# Edits to a minibinder against a Paraglaciecola nuclear transport factor 2 family protein

Target sequence: MNSTHTIEQVMVVLESYFDGLYHADSNILAPLFHSDARYVNTVAGDYMNYSMSEYLSTVKERKSPASLAQSRCDNVISIEIDGESMCFAKLSMMMLGREYLDYLTLIFSDGRWQIVSKVFSYKAIKGGL

Starting binder sequence: MTHFFEDNEEKLEKFLREHLPEKIEEYERLEKNGTPEERYEFHKMIQRNYAIFKVKQQEAAAQ

Predicted structure:
Amino acid sequence: MNSTHTIEQVMVVLESYFDGLYHADSNILAPLFHSDARYVNTVAGDYMNYSMSEYLSTVKERKSPASLAQSRCDNVISIEIDGESMCFAKLSMMMLGREYLDYLTLIFSDGRWQIVSKVFSYKAIKGGL
Amino acid sequence: MTHFFEDNEEKLEKFLREHLPEKIEEYERLEKNGTPEERYEFHKMIQRNYAIFKVKQQEAAAQ
Repeated sequence: MNSTHTIEQVMVVLESYFDGLYHADSNILAPLFHSDARYVNTVAGDYMNYSMSEYLSTVKERKSPASLAQSRCDNVISIEIDGESMCFAKLSMMMLGREYLDYLTLIFSDGRWQIVSKVFSYKAIKGGL
Repeated sequence: MTHFFEDNEEKLEKFLREHLPEKIEEYERLEKNGTPEERYEFHKMIQRNYAIFKVKQQEAAAQ
């Protein structure tokens, strides 16, 4: 089992994920997700649990960080790998006045790593002038 | 109060200084005179190195 190869494949997916979010580009994001994936906002008072088609529709309607010339601020906090079948990634990013914490579960399916769960929270950036 | 983003940035800088000392001069130059794009590309390089380091460390501990 070659975990260096696995982590490199996962990192490519995560870097594309960050690109897709930065540009608000559903064409970048769509192939990264498994068709059965769930998108869950956990913030109290803002709870949602979306299918992929619902999530991608919201991406098409938002203003992108790129269009506002925001700096790229995204991190891979940690990655846990279970062989060649399952991976859990904790990510953080700052976009559009918010700091997000994303928990992603990925599986290896159809010859590639795909996100099956995005569960996230956010908070407003303190003193974010 | 420390945020997830800021905590991770401190962790990556510590990793850089402890495990990639040959990159410190470039890091410091980019912090002073780099463009945002240049700093982001350097940041991605550090993140990839850190991720690989942690997985190899976990594998070694499991043996």

The site on this nuclear transport factor 2 family protein combined an N-terminal helix with a neighbouring stretch of strand. In the starting design, the 63-residue binder laid its third helix across the target's S3, I7, M11 and E15 and along the target's R72 to V76. The binder's N-terminal strand met the target around C73 to N75, M94, E99 and L101. All structures and outcomes here were computed, and none was confirmed by experiment.

(1) The edit H3->F, in the binder's strand, lowered predicted affinity. The histidine had hydrogen-bonded to the target's E99, which a phenyl ring cannot do. The pose shifted: the binder's F3, F4 and F5 settled against the target's I81, S78 and I79, while contacts with the target's E99, L101 and C73 disappeared. The new packing apparently did not make up for what was lost.

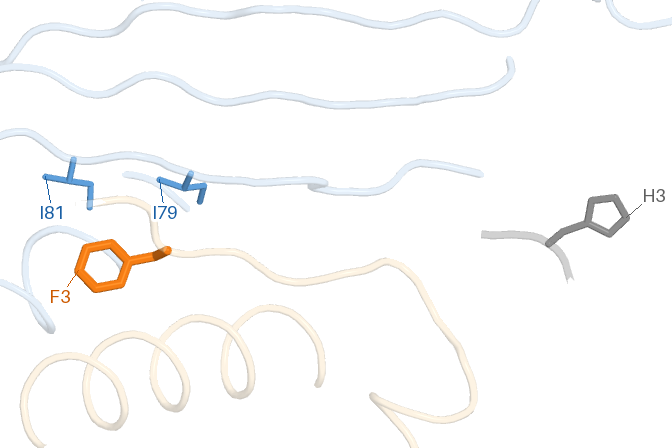
H3->F near the target's I79 and I81, with the old binder laid onto the new pose, the old side chain gray, the new one orange and target residues blue. The close-ups each come from a single predicted structure, whose polar contacts are dashed; some don't hold up in repeat predictions, and the text doesn't count them.

(2) With M1->Q, at the binder's N-terminus, predicted affinity stayed about the same. Neither methionine nor the more polar glutamine touched the target steadily. A backbone hydrogen bond between the binder's F5 and the target's N75 was lost at no evident cost, and the starting design was kept.

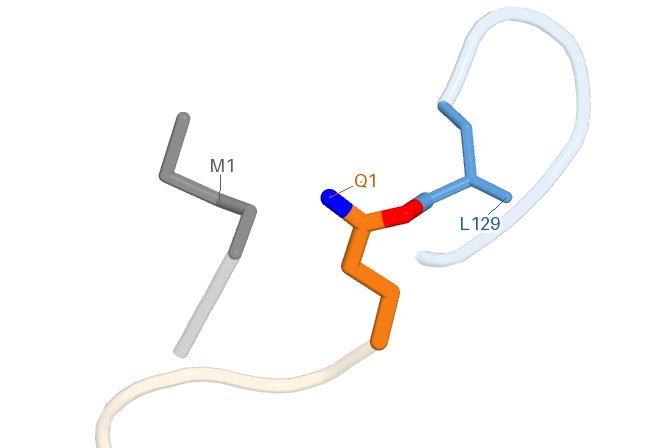
M1->Q and the target's L129, with the old binder laid onto the new pose.

(3) The candidate carrying R48->E, in the binder's third helix, underperformed the starting design in silico by a wide margin. The arginine had formed a salt bridge with the target's E15. The variant could not be placed on the target with confidence, so its contacts were unknown, but repulsion between two facing carboxylates was a plausible cause.

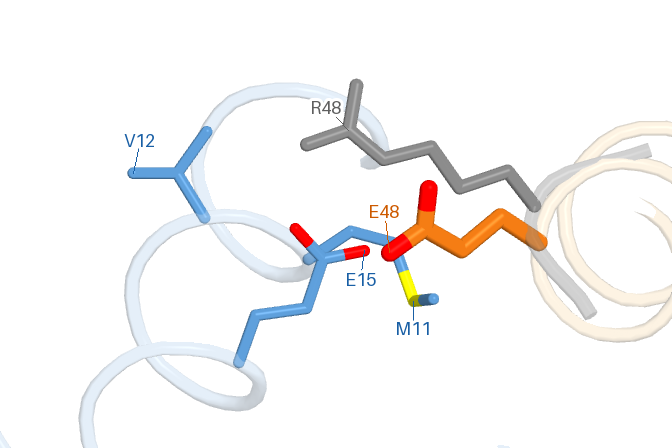
R48->E by the target's M11, V12 and E15, with the variant laid onto the earlier design's pose.

(4) K56->A, further along the same helix, raised predicted affinity, and this candidate became the best design so far. Both lysine and alanine only grazed the target's T4, so local contacts did not explain the gain. The pose changed, however. The binder's F4 left the target's E99 and L101, and its F5 left the target's C73. Instead, the binder's M1 made a backbone hydrogen bond with the target's G83, while its T2 packed against the target's E80 and hydrogen-bonded to the target's D82. Removing a long, charged side chain may have favored this arrangement indirectly.

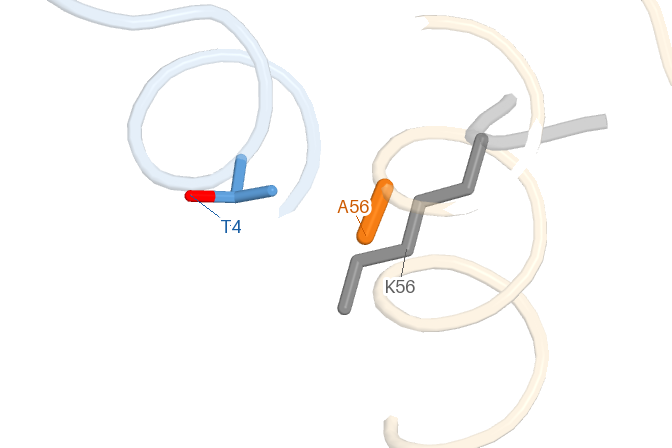
K56->A beside the target's T4.

(5) Predicted affinity fell sharply with V55->E, also in the third helix. The valine had rested on the target's S3, T4 and I7, whereas the glutamate reached only S3, to which it hydrogen-bonded. The binder's strand lost its hold on the target's E80, D82 and G83 and returned to the target's E99, L101 and C73. A carboxylate was probably a poor substitute for a compact hydrophobic group against the target's isoleucine.

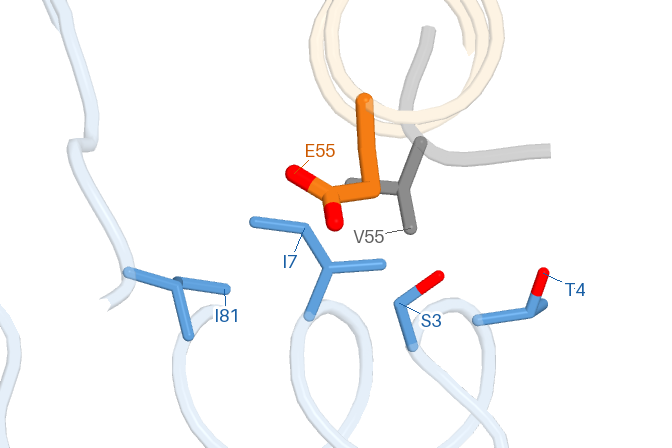
V55->E with the target's S3, T4, I7 and I81.

(6) E6->S, in the binder's strand, left the candidate far behind the best design so far in silico. The glutamate had packed against the target's S78, and the shorter serine found no stable partner. The pose moved, breaking the contacts with the target's E80, D82 and G83 and putting the binder's F5 back on the target's C73, D74 and N75. The longer side chain may have helped to hold the strand in position, although this edit could not separate length from charge.

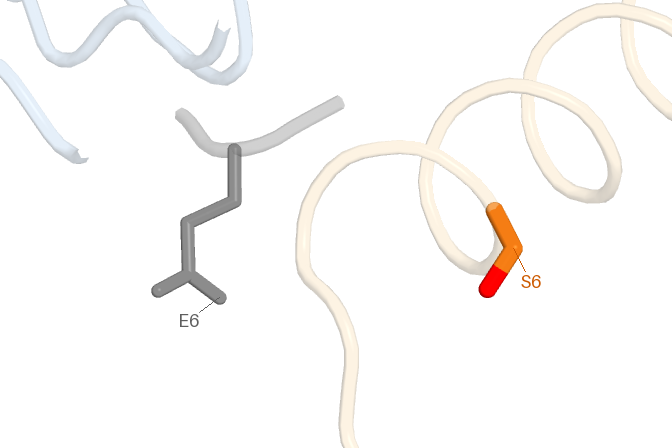
E6->S, with the old binder laid onto the new pose and no target residue near enough to draw.

(7) At the next strand position, D7->S gave a lower predicted affinity. The aspartate had packed against the target's V76 and shared a backbone hydrogen bond with the target's I77, and serine maintained neither. In the shifted pose, the binder's N8 and K11 regained their original contacts with the target's N75 and I77, while its first two residues let go. Since serine offers the same backbone groups, the lost pairing probably followed from weaker side-chain support.

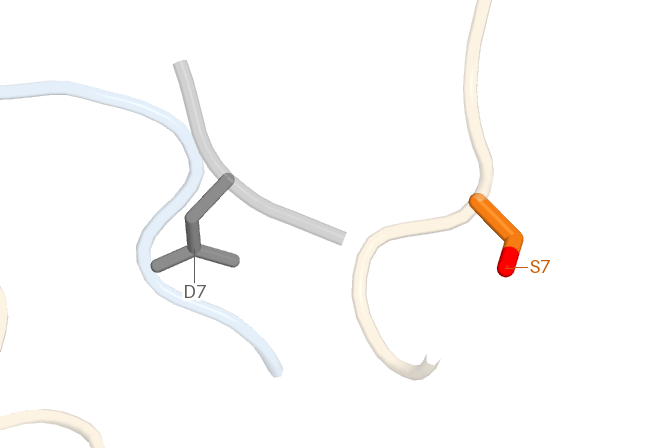
D7->S, with the old binder laid onto the new pose and no target residue within drawing range.

(8) The edit D7->I outperformed the best design so far in silico and was carried forward alongside K56->A. Isoleucine kept both the packing against the target's V76 and the backbone bond to the target's I77, and the binder's Q47 gained contact with the target's M11. A hydrophobic side chain likely suited the neighbouring valine better than a charged one, and β-branched residues also favor strands. The result with serine suggested that removing the charge was not enough.

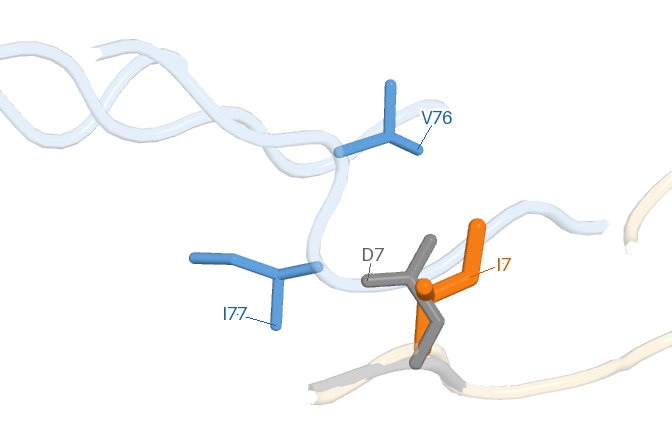
D7->I against the target's V76 and I77.

(9) R48->H made little difference to predicted affinity and was not kept. By now the arginine formed salt bridges with the target's E8 and E15 and packed against the target's M11. Histidine engaged only E15, by packing and hydrogen bonding. Contacts of the binder's Q47 with the target's M11, and of its I52 with the target's T4, also lapsed. The salt bridges thus appeared dispensable in this design.

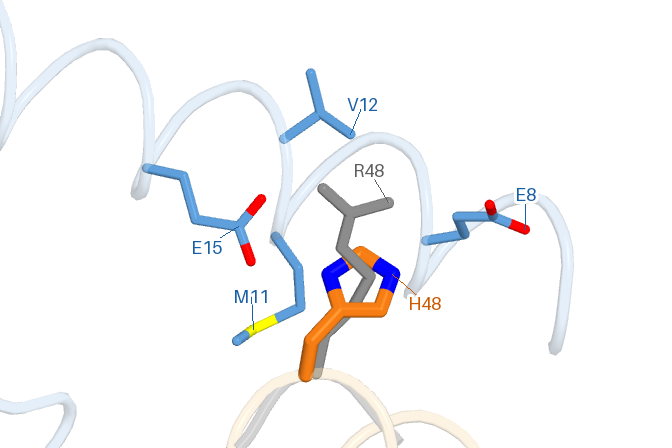
R48->H among the target's E8, M11, V12 and E15.

(10) Late in the third helix, E59->I performed on a par with the best design so far in silico. The glutamate had both hydrogen-bonded to and packed against the target's S3, and isoleucine retained only the packing. The binder's T2 also stopped packing against the target's E80. The bond to serine seemed worth little, perhaps because water competes for it at the rim of the site.

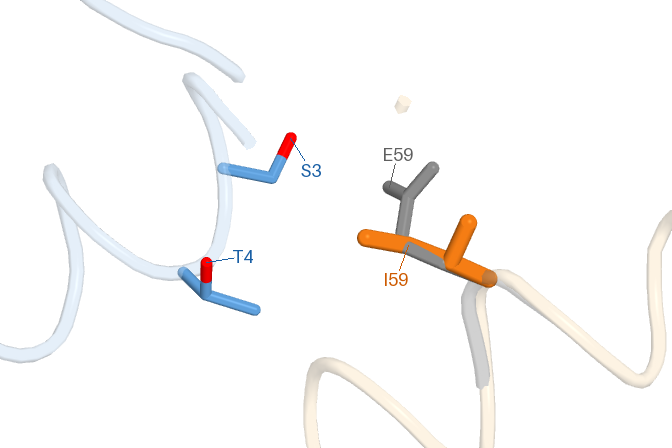
E59->I near the target's S3 and T4.

(11) Predicted affinity held steady with F4->M, in the binder's strand. The phenylalanine had spanned the target's S78 and E80, while methionine lay against E80 alone. A flexible nonpolar chain evidently served about as well as an aromatic ring over these polar residues, and the phenylalanine stayed.

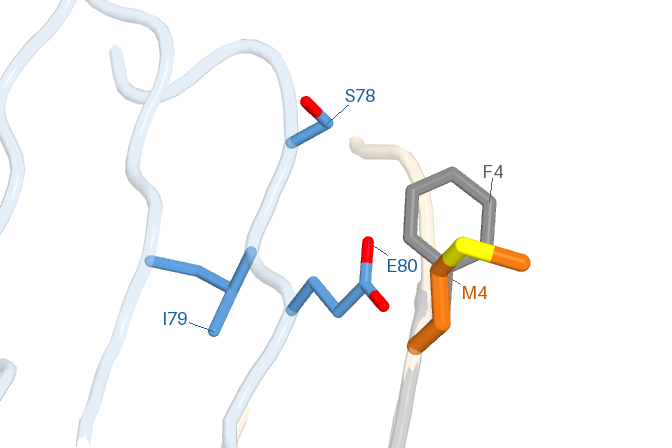
F4->M over the target's S78, I79 and E80.

(12) M1->Q, this time made with K56->A and D7->I in place, left predicted affinity essentially unchanged. The binder's first residue now had a backbone hydrogen bond to the target's G83, and glutamine preserved it, as suits a contact that uses no side-chain atoms. The bond from the binder's T2 to the target's D82 dropped out without a noticeable penalty.

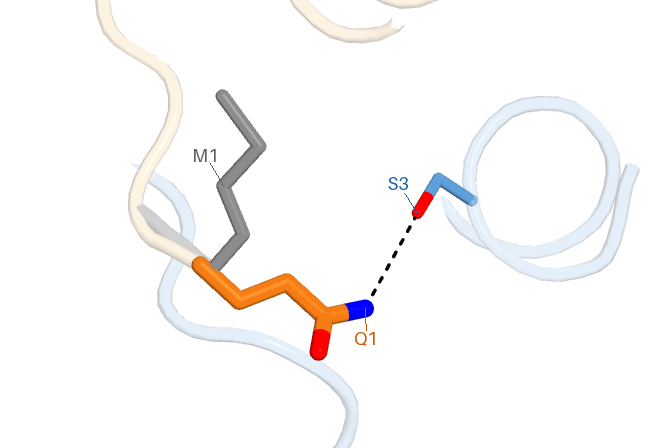
M1->Q shown with the target's S3.

(13) The M1->L candidate roughly matched the best design so far in silico. Leucine lost the backbone bond to the target's G83 and merely brushed the target's I81, D82 and G83. The very end of the chain therefore seemed to contribute little of its own.

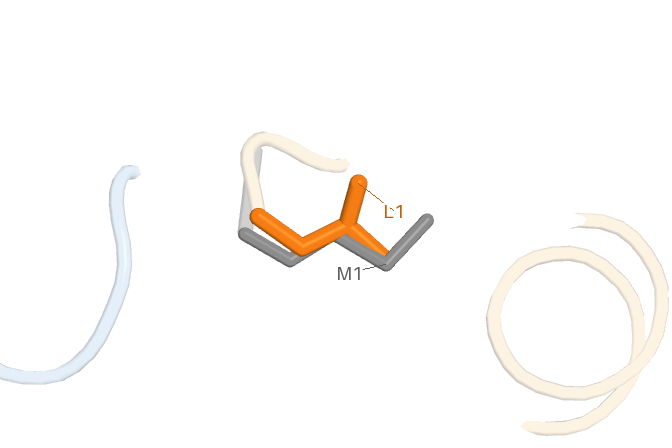
M1->L, with no target residue close enough to appear.

(14) A56->S, in the third helix, had no appreciable effect on predicted affinity. Like alanine, serine hardly reached the target's T4, and the binder's Q47 lost its packing against the target's M11. With both small residues faring alike, the earlier gain over lysine may have come from shedding bulk or charge.

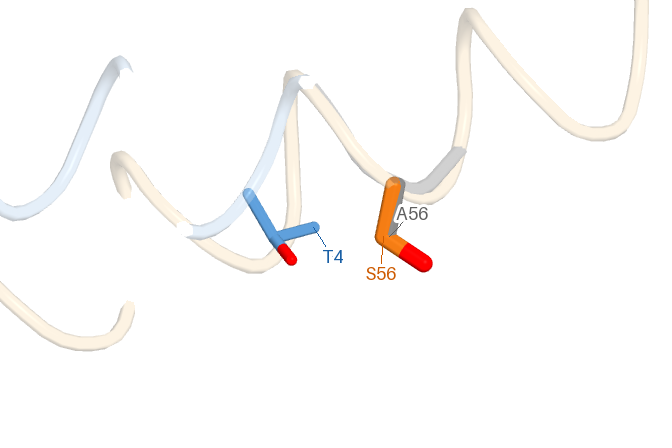
A56->S next to the target's T4.

(15) With R48->F, the candidate came out level in silico. The ring replaced the salt bridges with packing across the target's E8, M11, V12 and E15. Elsewhere, the binder's Q47 left the target's M11, and its I52 and V55 left the target's T4. This patch offers nonpolar surface between its acidic groups, which may explain why arginine, histidine and phenylalanine were all tolerated, while glutamate, tried in the starting design, was not.

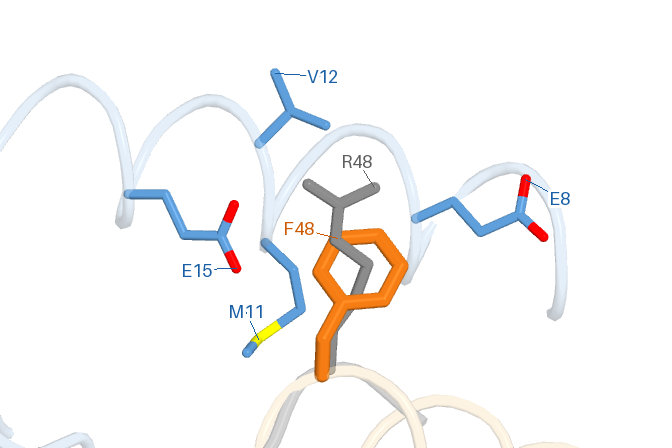
R48->F across the target's E8, M11, V12 and E15.

(16) E59->T neither raised nor lowered predicted affinity to any real extent. The shorter threonine gave up the hydrogen bond to the target's S3 and barely reached that residue, suggesting that even the packing there was optional.

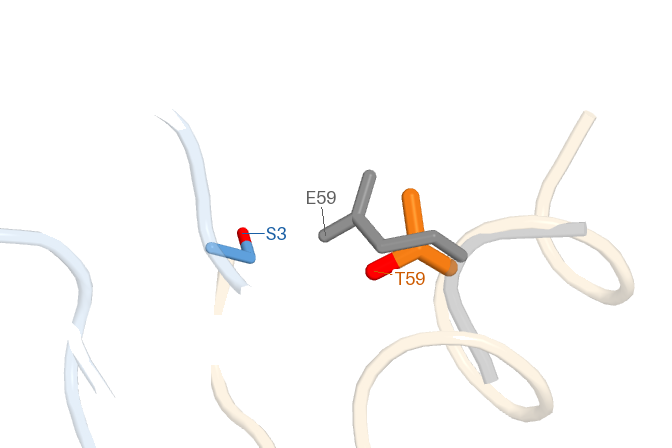
E59->T near the target's S3.

(17) The edit E59->D also produced a similar predicted affinity. Aspartate kept the charge and the hydrogen bond to the target's S3 but, being one methylene shorter, lost the packing. Keeping the polar contact brought no visible advantage.

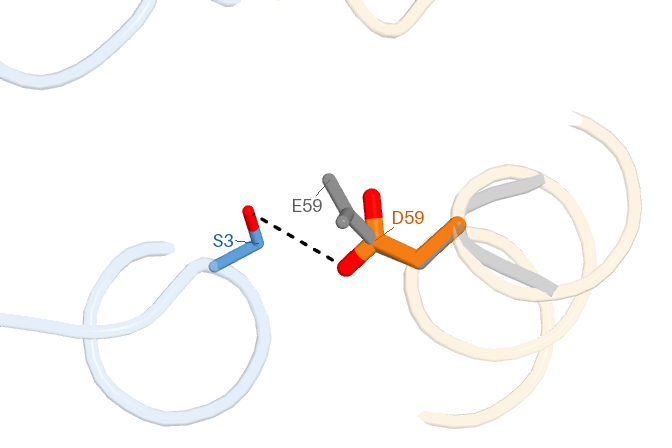
E59->D beside the target's S3.

(18) For E59->F, performance in silico was about that of the best design so far. The ring made only glancing contact with the target's S3. The binder's T2 no longer packed against the target's E80, nor its V55 against the target's T4. Position 59 apparently had no pocket for a larger hydrophobic group to fill, and the glutamate remained.

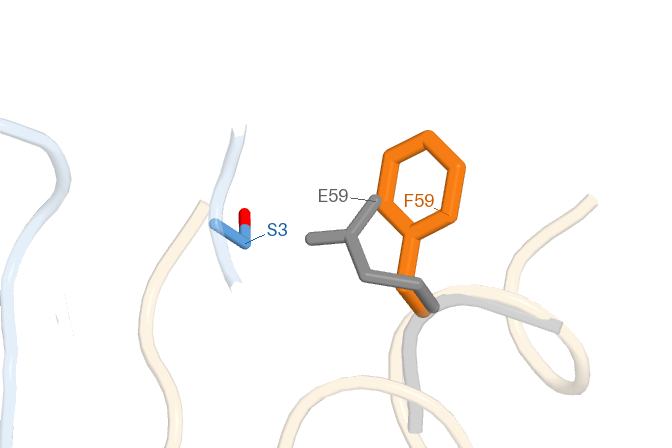
E59->F with the target's S3.

(19) I7->M, in the binder's strand, yielded much the same predicted affinity. Methionine preserved the packing against the target's V76 and the backbone bond to the target's I77, and extended to the target's M11. In exchange, the binder's Q47 lost contact with that M11, and its A51 with the target's I7. Because methionine is unbranched, hydrophobic bulk seemed to matter more here than β-branching.

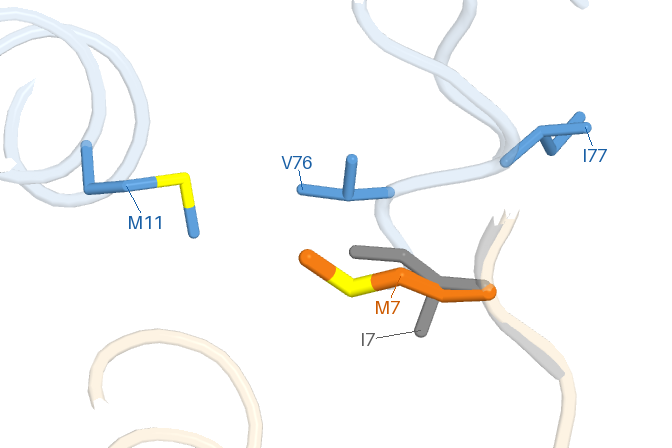
I7->M with the target's M11, V76 and I77.

The best design overall was candidate 8, which carried K56->A and D7->I. It far outperformed the starting design in silico, and its interface was predicted with confidence.

Final binder sequence: MTHFFEINEEKLEKFLREHLPEKIEEYERLEKNGTPEERYEFHKMIQRNYAIFKVAQQEAAAQ

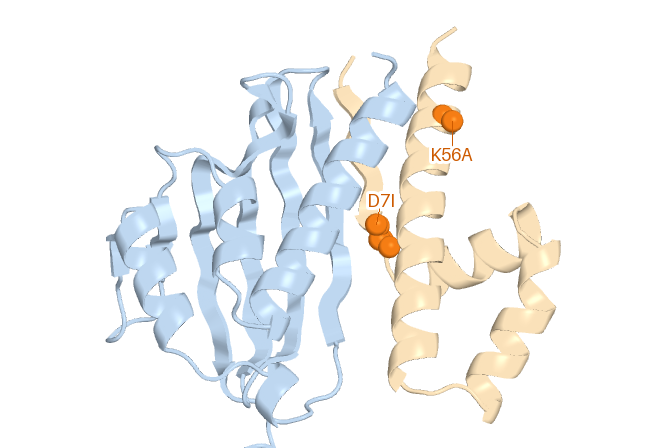
The whole final complex, with the target pale blue, the binder pale orange and the side chains that differ from the start as orange spheres.

The predictions favored a binder that paired a strand with the target's strand and laid a helix against the target's N-terminal helix. Binder positions 3, 5 and 7 made backbone hydrogen bonds to the target's I81, I79 and I77. Position 7 did best with a sizeable hydrophobic residue, isoleucine or methionine, against the target's V76, and position 6 preferred glutamate to serine. In the binder's helix, V55 covered the target's S3, T4 and I7, with A51 and I52 packing nearby. The binder's Y40, H43 and Q47 hydrogen-bonded along the target's R72 to V76, though their importance was not tested.

Binder position 56 favored a small residue, and position 48 accepted arginine, histidine or phenylalanine. Positions 1, 4 and 59 tolerated every replacement tried. The predictions argued against glutamate at 48, facing the target's E15, or at 55, facing the target's I7. They also disfavored serine at strand positions 6 and 7 and, in the starting design, phenylalanine in place of the binder's H3.